The site on this MmcQ/YjbR family DNA-binding protein from Enterococcaceae poses a mixed chemical problem. Positively charged lysines share the surface with aromatic and sulfur-containing side chains and a loop rich in hydrogen-bonding groups, so a binder has to cover nonpolar surface without leaving polar groups unpaired. All structures and binding outcomes here are computed predictions, untested by experiment.

Target sequence: MKDKIQYLKEEANKWPGATVVYREDWDCDYFGIEKKCFCMLGTNKAGDWVMTVKGDPEENEVLREQYPDVVPGYYANKTHWNSFLLENSSFTEEQLATFLRTSYVLVLGKLPKKLQLKYK

Starting minibinder, 83 residues: GLLSARELRDALDELLISARADLTPEEAKRVVEAVKRQLPGGATQAQVDEALRRVMTAAGVSEDDQQEIVETFEEIVAEAAAQ

Co-folded model of the target and the binder:
């Protein structure tokens, strides 16, 4: 678990404008670009480690139907965010990083155009 | 429907927690506090949605983010009513 969390944080830190900051008030690692969240990495109410990321609503629903370890996002909009349970995940670290990257790209693409160009 | 003052405040407090992915912490607090001030005695769902959009527009929140946040609030209210 600790190695998986560290891997995801290290991958995201490579991306232009991406920051990873631990939020004590939320007890999670907050992944952001231009003050917009693209991932919350922490525990749910039951204490399970989850990676919560933004995705396309239709893709989000397909994933939730196909994988029991993908659920509607904790502490987030249930249509636009999925939580990936990291214990006994259906996905490799590399696949999880791909979902994380997709979230980063979606959030970056919603920034004002001037800011999007900053991070080409 | 109609939300009592208590139901409204409880749903707005939950929104503060559940909007952290869409708003900065500062934006979320300002939005929730502003809506609480505008609607202290309770309101219909439509009144709350309108107040949320008005406050978020004044705060410079994009229309896309506003829609996502209003949907999140509606989810919170629906879940509370189902319990």
């Amino acid at each position: 678990m600790k190695d998986k969390i560290q891997y995801l944080k290290e991958e995201a830190n490579k991306w232009p404008g991406a920051t990873v900051v631990y939020r004590e008030d939320w007890d999670c690692d907050y992944f952001g670009i231009e003050k917009k969240c693209f991932c919350m990495l922490g525990t749910n109410k039951a204490g399970d480690w989850v990676m919560t990321v933004k995705g396309d609503p239709e893709e989000n629903e397909v994933l939730r139907e196909q994988y029991p370890d993908v659920v509607p996002g904790y502490y987030a909009n249930k249509t636009h965010w999925n939580s990936f349970l990291l214990e006994n995940s259906s996905f490799t670290e590399e696949q999880l990083a791909t979902f994380l990257r997709t979230s980063y790209v979606l959030v970056l693409g919603k920034l004002p155009k001037k800011l999007q160009l900053k991070y080409k | 429907g109609l939300l009592s003052a208590r139901e409204l405040r409880d749903a707005l407090d939950e929104l503060l927690i559940s909007a952290r992915a869409d708003l900065t912490p500062e934006e979320a607090k300002r939005v929730v506090e502003a809506v609480k001030r505008q609607l202290p005695g309770g309101a219909t769902q439509a009144q709350v949605d309108e107040a949320l959009r008005r406050v978020m527009t004044a705060a410079g929140v994009s229309e896309d983010d506003q829609q996502e946040i209003v949907e999140t609030f509606e989810e919170i209210v629906a879940e509370a009513a189902a319990q």

The binder meets the target mainly through its first and fourth helices. Each candidate is built on the running best, initially the starting design, and ranked against it.

The first candidate, p.Thr72Asp, replaces a helix 4 threonine that hydrogen-bonds to target Asn77. In complex with the target, this is predicted to be an affinity-reducing change. The model cannot place the binder reliably, but a carboxylate may be a poor substitute for a neutral hydroxyl beside this loop.

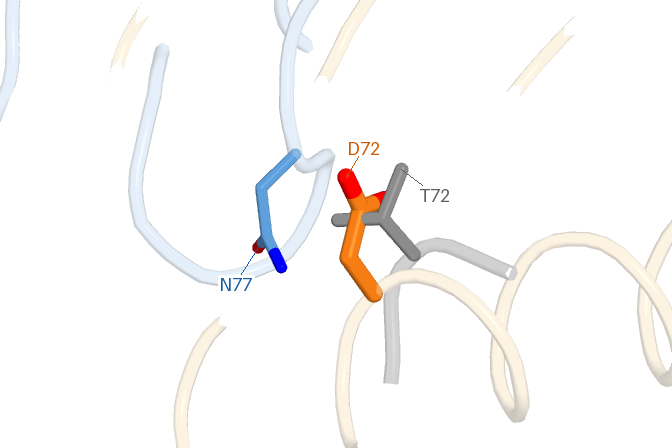
The p.Thr72Asp edit beside target Asn77, with the old side chain in gray, the new one in orange and the target in blue. These views use one predicted model apiece and draw its polar contacts as dashes; the description keeps to bonds found in a majority of the models.

The edit p.Glu71Arg reverses the charge of the neighboring residue, which only grazes target Asn77 and His80. Predicted binding is diminished, and no dependable bound arrangement emerges. Added positive charge plausibly sits badly against a lysine-rich site.

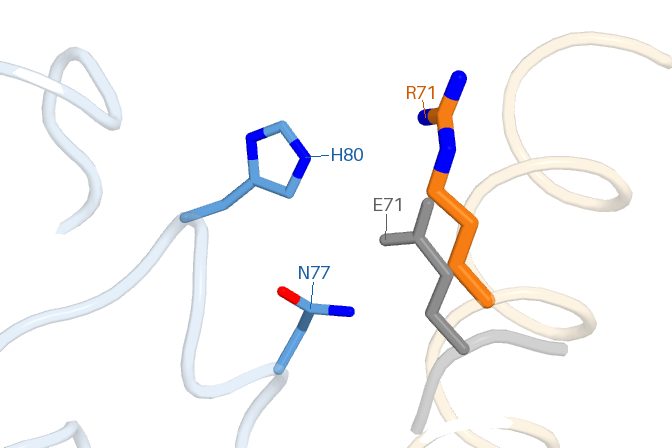
The p.Glu71Arg edit with target Asn77 and His80.

On helix 1, p.Ile17Asn puts an amide in place of a hydrophobic side chain resting against target Tyr75. No effect on affinity is expected. Asparagine keeps that contact, and binder Ala21 gains one with target Cys37, suggesting that position 17 does not strictly require a hydrocarbon.

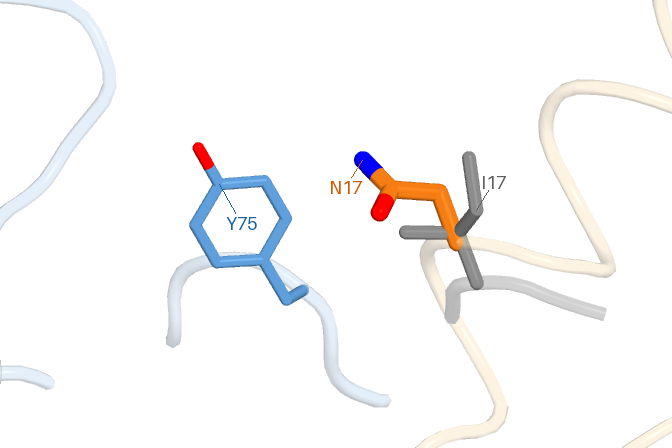
The p.Ile17Asn edit beside target Tyr75.

Next, p.Ala21Phe enlarges a small helix 1 residue that touches target Trp81. The modeled complex suggests essentially unchanged binding versus the running best. The ring reaches target Cys37, Met40, Thr52, Ala76 and Trp81. Binder Ser18 gains a hydrogen bond to the backbone of target Tyr75, while binder Arg20 loses contact with that tyrosine, so gains and losses may cancel.

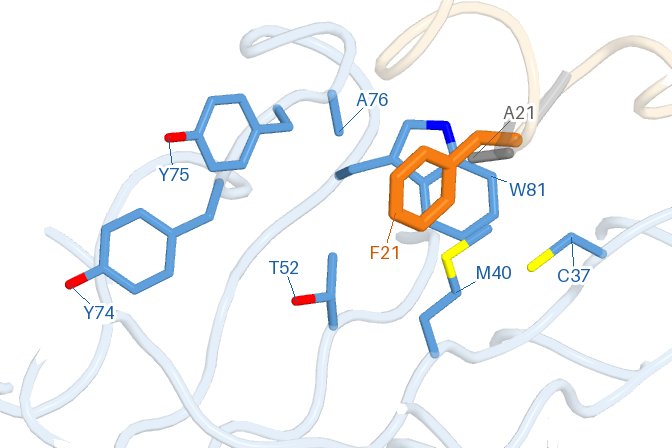
The p.Ala21Phe edit among target Cys37, Met40, Thr52, Ala76 and Trp81.

The edit p.Glu68Gly removes a helix 4 side chain. This glutamate forms a salt bridge with target Lys54, hydrogen-bonds to Trp81, shares a backbone hydrogen bond with Asn77 and lies against Asn77 and His80. Predicted binding goes down, and the binder's placement becomes uncertain. Losing the charge pair is a likely cause, though glycine may also destabilize the helix.

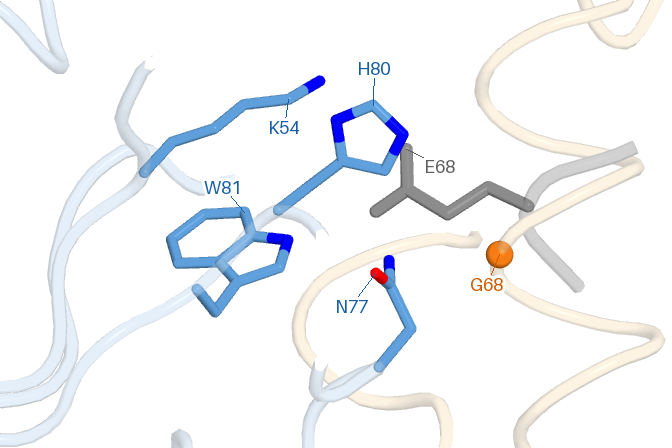
The p.Glu68Gly edit with target Lys54, Asn77, His80 and Trp81.

With p.Thr72Tyr, an aromatic ring replaces the threonine bonded to target Asn77. This is expected to leave the strength of the complex about the same. Tyrosine lies against target Ala76 and Asn77, and binder Glu71 now hydrogen-bonds to Asn77. These gains may offset the loss of binder Ile17's contact with target Tyr75 and binder Glu68's bond to target Trp81.

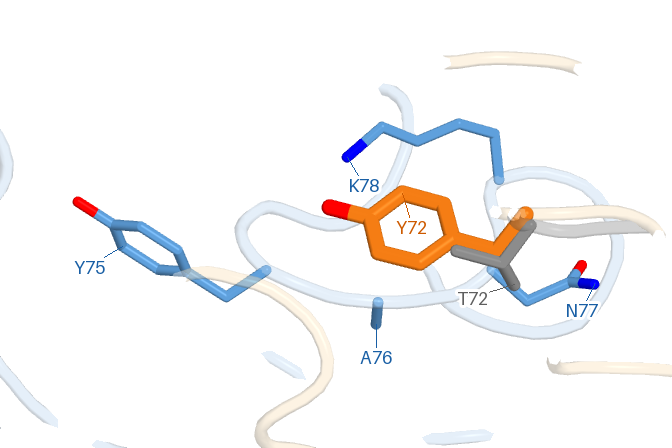
The p.Thr72Tyr edit alongside target residues Tyr75 through Lys78.

The candidate p.Arg20Phe alters a helix 1 arginine that lies across target Trp26, Met40 and Tyr75. The variant is computed to reduce affinity and yields no trustworthy complex. Although those neighbors are largely nonpolar, a rigid ring may fit among them less readily than a flexible chain.

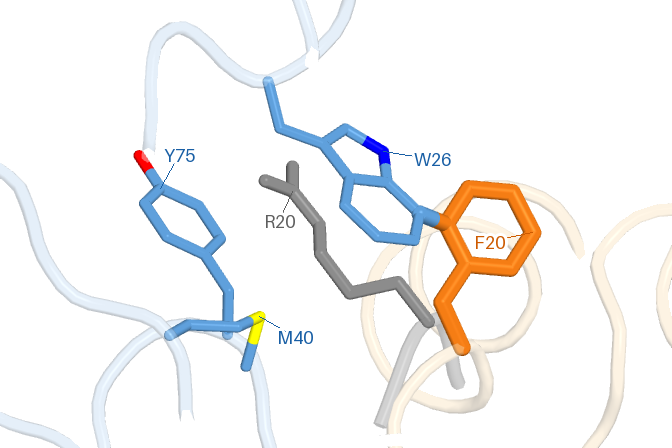
The p.Arg20Phe edit with target Trp26, Met40 and Tyr75.

The edit p.Glu71Leu makes the residue at the fringe of target Asn77 and His80 hydrophobic. Predicted binding is preserved. Leucine settles against target Asn77 and Thr79, while binder Glu68 rearranges its contact with Asn77 and loses its bond to target Trp81. Taken with the arginine result, this suggests that losing the acid here is more tolerable than reversing its charge.

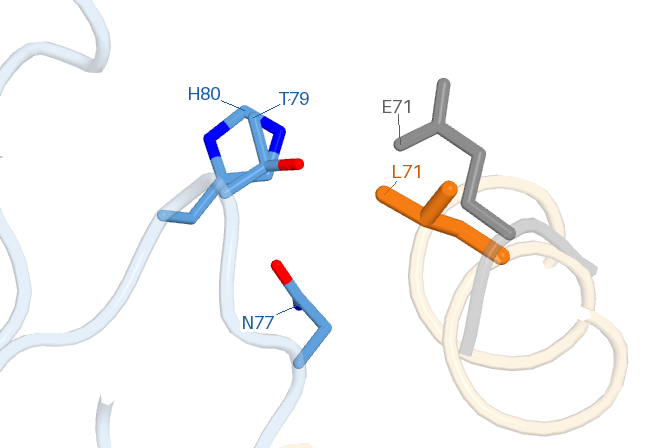
The p.Glu71Leu edit near target Asn77, Thr79 and His80.

In p.Thr72Lys, a long cationic side chain replaces the hydrogen-bond partner of target Asn77. The predicted effect on affinity is detrimental, with no well-defined binding geometry. Since aspartate also ranks lower and tyrosine is tolerated, position 72 appears to prefer an uncharged residue. The starting design is still the running best.

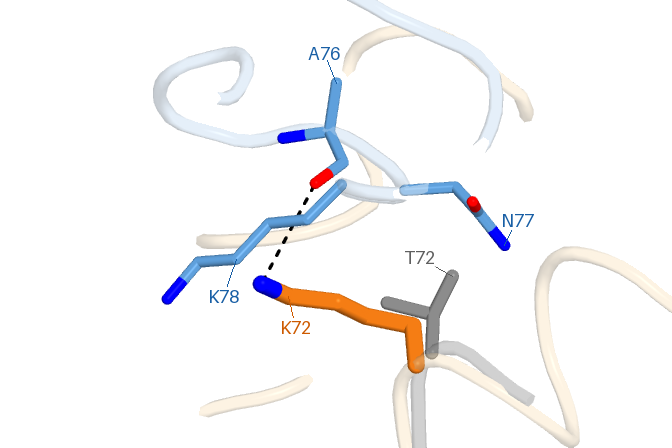
The p.Thr72Lys edit with target Ala76, Asn77 and Lys78.

Farther along helix 4, p.Glu75Gln neutralizes a glutamate that leans on target Lys78 and hydrogen-bonds to its backbone. The modeled complex suggests much tighter binding, and this candidate becomes the running best. Glutamine retains those contacts and adds a hydrogen bond to target Thr79. An amide can donate hydrogen bonds as well as accept them, which probably suits this loop better than a carboxylate of similar length.

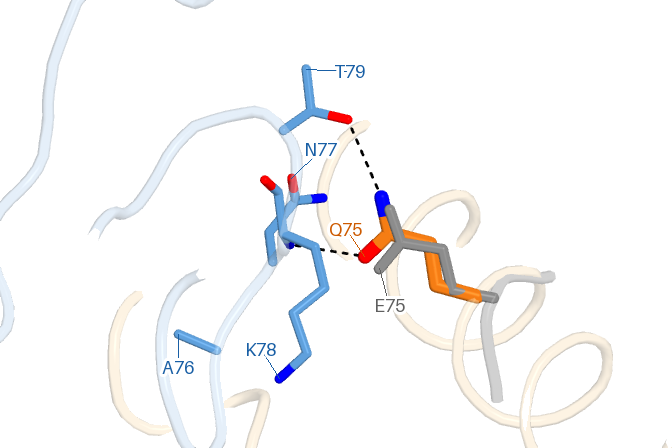
The p.Glu75Gln edit alongside target residues Ala76 through Thr79.

The next candidate combines p.Arg20Asp and p.Glu74Arg. In the running best, binder Arg20 contacts target Trp26 and Met40, while binder Glu74 has no consistent partner on the target. Predicted binding goes down sharply. Asp20 pairs with target Arg23 and keeps Trp26 but loses Met40. The binder shifts, its Pro25 leaving target Trp26 and its Asp65 and Glu68 pairing with target Lys110. The new salt bridges apparently fail to compensate for disturbed packing, although neither edit can be blamed alone.

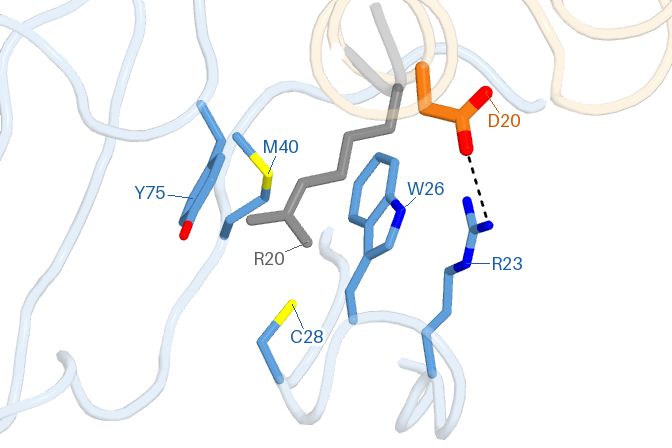
The p.Arg20Asp edit with target Arg23, Trp26 and Met40.

The edit p.Gln75Tyr replaces the glutamine bonded to target Thr79 and the Lys78 backbone. It is expected to weaken the complex. The ring still rests on Lys78, and binder Asp64 gains a salt bridge to target Lys110, but the hydrogen bonds at binder position 75 disappear, which probably accounts for the decline.

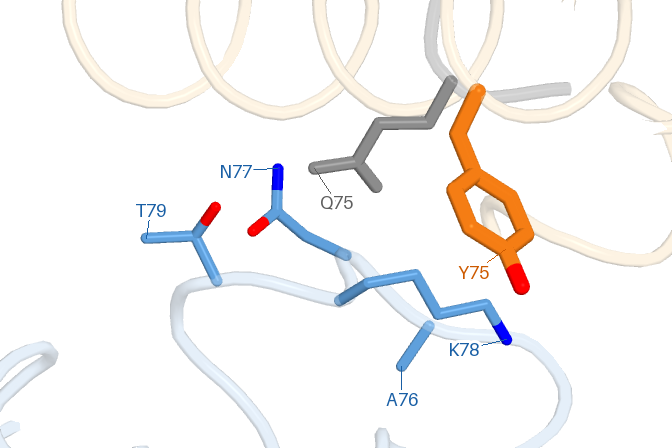
The p.Gln75Tyr edit alongside target residues Ala76 through Thr79.

The edit p.Ala21Phe returns, again replacing the alanine beside target Trp81, now in a binder carrying Gln75. Here it is predicted to be an affinity-enhancing change and is carried forward. The ring contacts target Cys37, Met40, Thr52, Ala76 and Trp81. Binder Glu68 gains a salt bridge to target Lys110, and binder Ser18 loses its packing against target Tyr75. Filling this pocket plausibly helps, but the ring's partners are the same as before and do not explain why the outcome depends on the background.

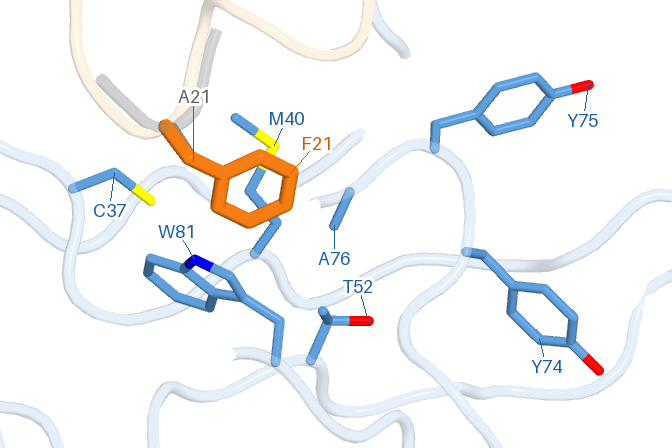
The p.Ala21Phe edit with target Cys37, Met40, Thr52, Ala76 and Trp81.

Another candidate pairs p.Phe21Tyr, which adds a hydroxyl to that ring, with p.Asp22Tyr, at a residue sharing a backbone hydrogen bond with target Lys36. Predicted binding is enhanced, and both edits join the running best. Binder Tyr21 keeps the ring contacts, hydrogen-bonds to the backbone of target Tyr74 and forms a backbone-to-backbone bond with target Cys37. Binder Tyr22 keeps the Lys36 bond and adds one to target Trp81, while binder Asp64 pairs with target Lys110. Polar bonds around a filled pocket may explain the gain, but the edits' shares cannot be separated.

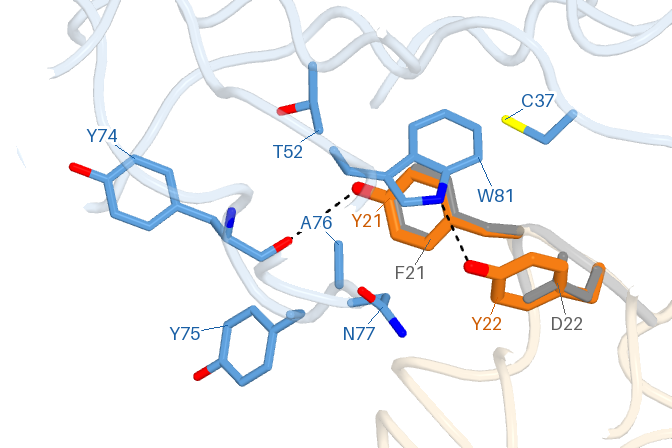
The p.Phe21Tyr and p.Asp22Tyr edits with target Cys37, Thr52, Tyr74, Ala76 and Trp81.

With p.Gln75Asp, a shorter, acidic residue replaces the amide that engages target Lys78 and Thr79. The computed effect on affinity is detrimental. Aspartate only brushes Lys78 and loses the hydrogen bonds, probably because it lacks both the reach and the donor group of glutamine.

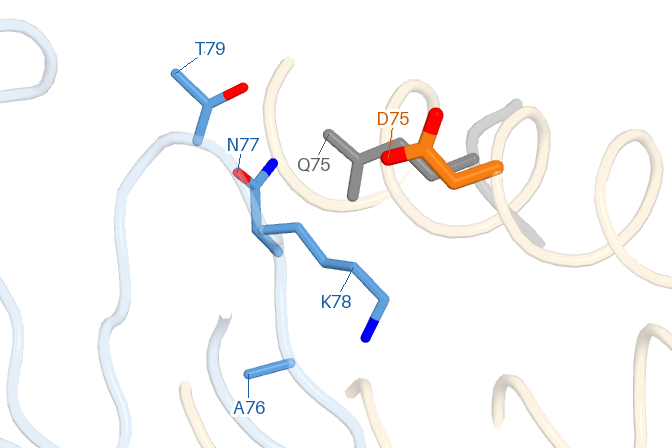
The p.Gln75Asp edit alongside target residues Ala76 through Thr79.

A helical turn away, p.Glu79Leu changes a residue in marginal contact with target Lys78. The model suggests no appreciable change in binding, and the edit is not kept. Leucine is just as peripheral, although binder Gln75 gains contact with target Asn77. This position seems too far out for the swap to matter.

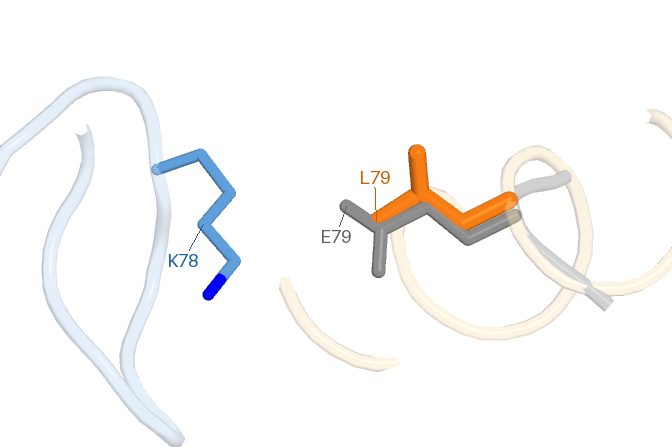
The p.Glu79Leu edit near target Lys78.

The edits p.Ser18Ala and p.Glu71Ile come together. Binder Ser18 hydrogen-bonds to the backbone of target Tyr75 in the running best, and binder Glu71 skims target Asn77 and His80. Computed binding goes down steeply. Ala18 makes only faint contact with target Tyr75 and Ala76, as does Ile71 with Asn77. The backbone bonds from binder Tyr21 and Tyr22 to target Cys37 and Lys36 vanish, along with binder Asp64's salt bridge to target Lys110. The serine may help position helix 1, but the beta-branched isoleucine could also be responsible, even though leucine is tolerated there in the starting design.

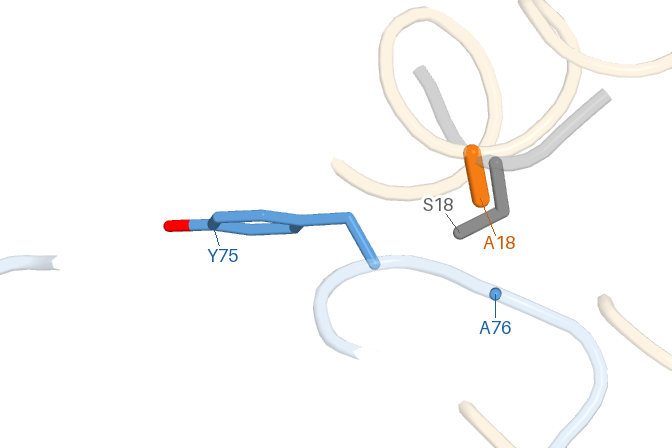
The p.Ser18Ala edit with target Tyr75 and Ala76.

The candidate p.Arg20Met substitutes a flexible, neutral chain for the arginine against target Trp26 and Met40. It is expected to leave the complex about as strong and is not adopted. Methionine retains only the Trp26 contact. Given the phenylalanine and aspartate candidates, length and flexibility may matter more here than positive charge.

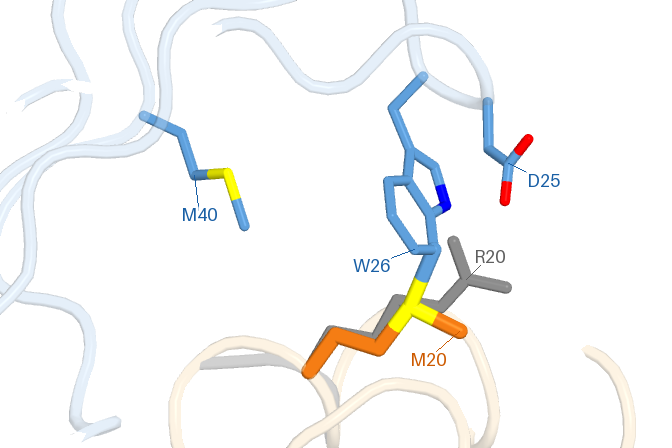
The p.Arg20Met edit with target Asp25, Trp26 and Met40.

The edit p.Ile17Val shortens the side chain that meets target Tyr75. It is predicted to be affinity-neutral, so the running best stands. Valine maintains the contact, as asparagine does, pointing to a fairly permissive position.

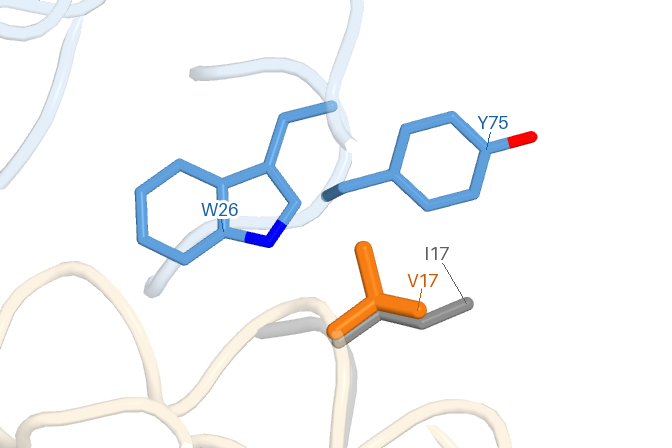
The p.Ile17Val edit with target Trp26 and Tyr75.

The best design overall carries p.Ala21Tyr, p.Asp22Tyr and p.Glu75Gln. It ranks far above the start in predicted binding, and its interface is modeled with confidence.

Final sequence: GLLSARELRDALDELLISARYYLTPEEAKRVVEAVKRQLPGGATQAQVDEALRRVMTAAGVSEDDQQEIVETFEQIVAEAAAQ

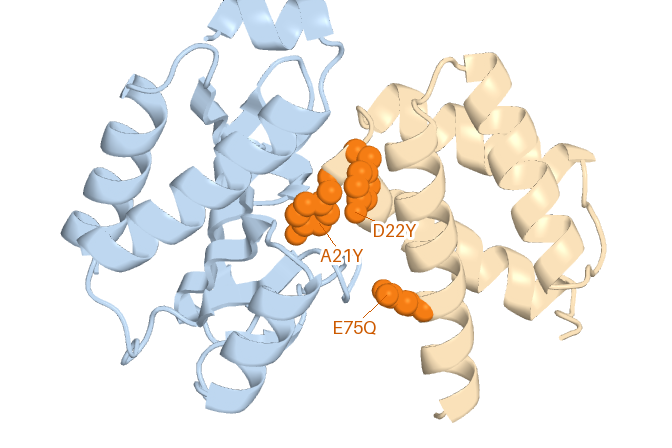
The whole final complex, with the target in pale blue, the binder in pale orange and the side chains that differ from the start as orange spheres.

On binder helix 1, the predictions favor an aromatic ring at position 21 to fill the pocket of target Cys37, Met40, Thr52, Ala76 and Trp81, a benefit seen only with binder Gln75 present. Tyrosines at 21 and 22 together rank best, combining packing with hydrogen bonds. Position 20 appears to suit a long, flexible chain against target Trp26, and binder Ser18 is worth retaining for its bond to the target backbone, although its contribution is not isolated. Position 17 tolerates valine or asparagine.

On binder helix 4, the predictions favor glutamine at 75 to bond with target Lys78 and Thr79, glutamate at 68 opposite target Lys54, and an uncharged residue at 72 beside target Asn77. Binder Asp64 and Asp65 pair with target lysines but are not varied, and position 79 accepts leucine. The choices to avoid are a charge at 72, arginine at 71, glycine at 68, phenylalanine at 20, and an acid or tyrosine at 75, along with Asp20 combined with Arg74 and Ala18 combined with Ile71.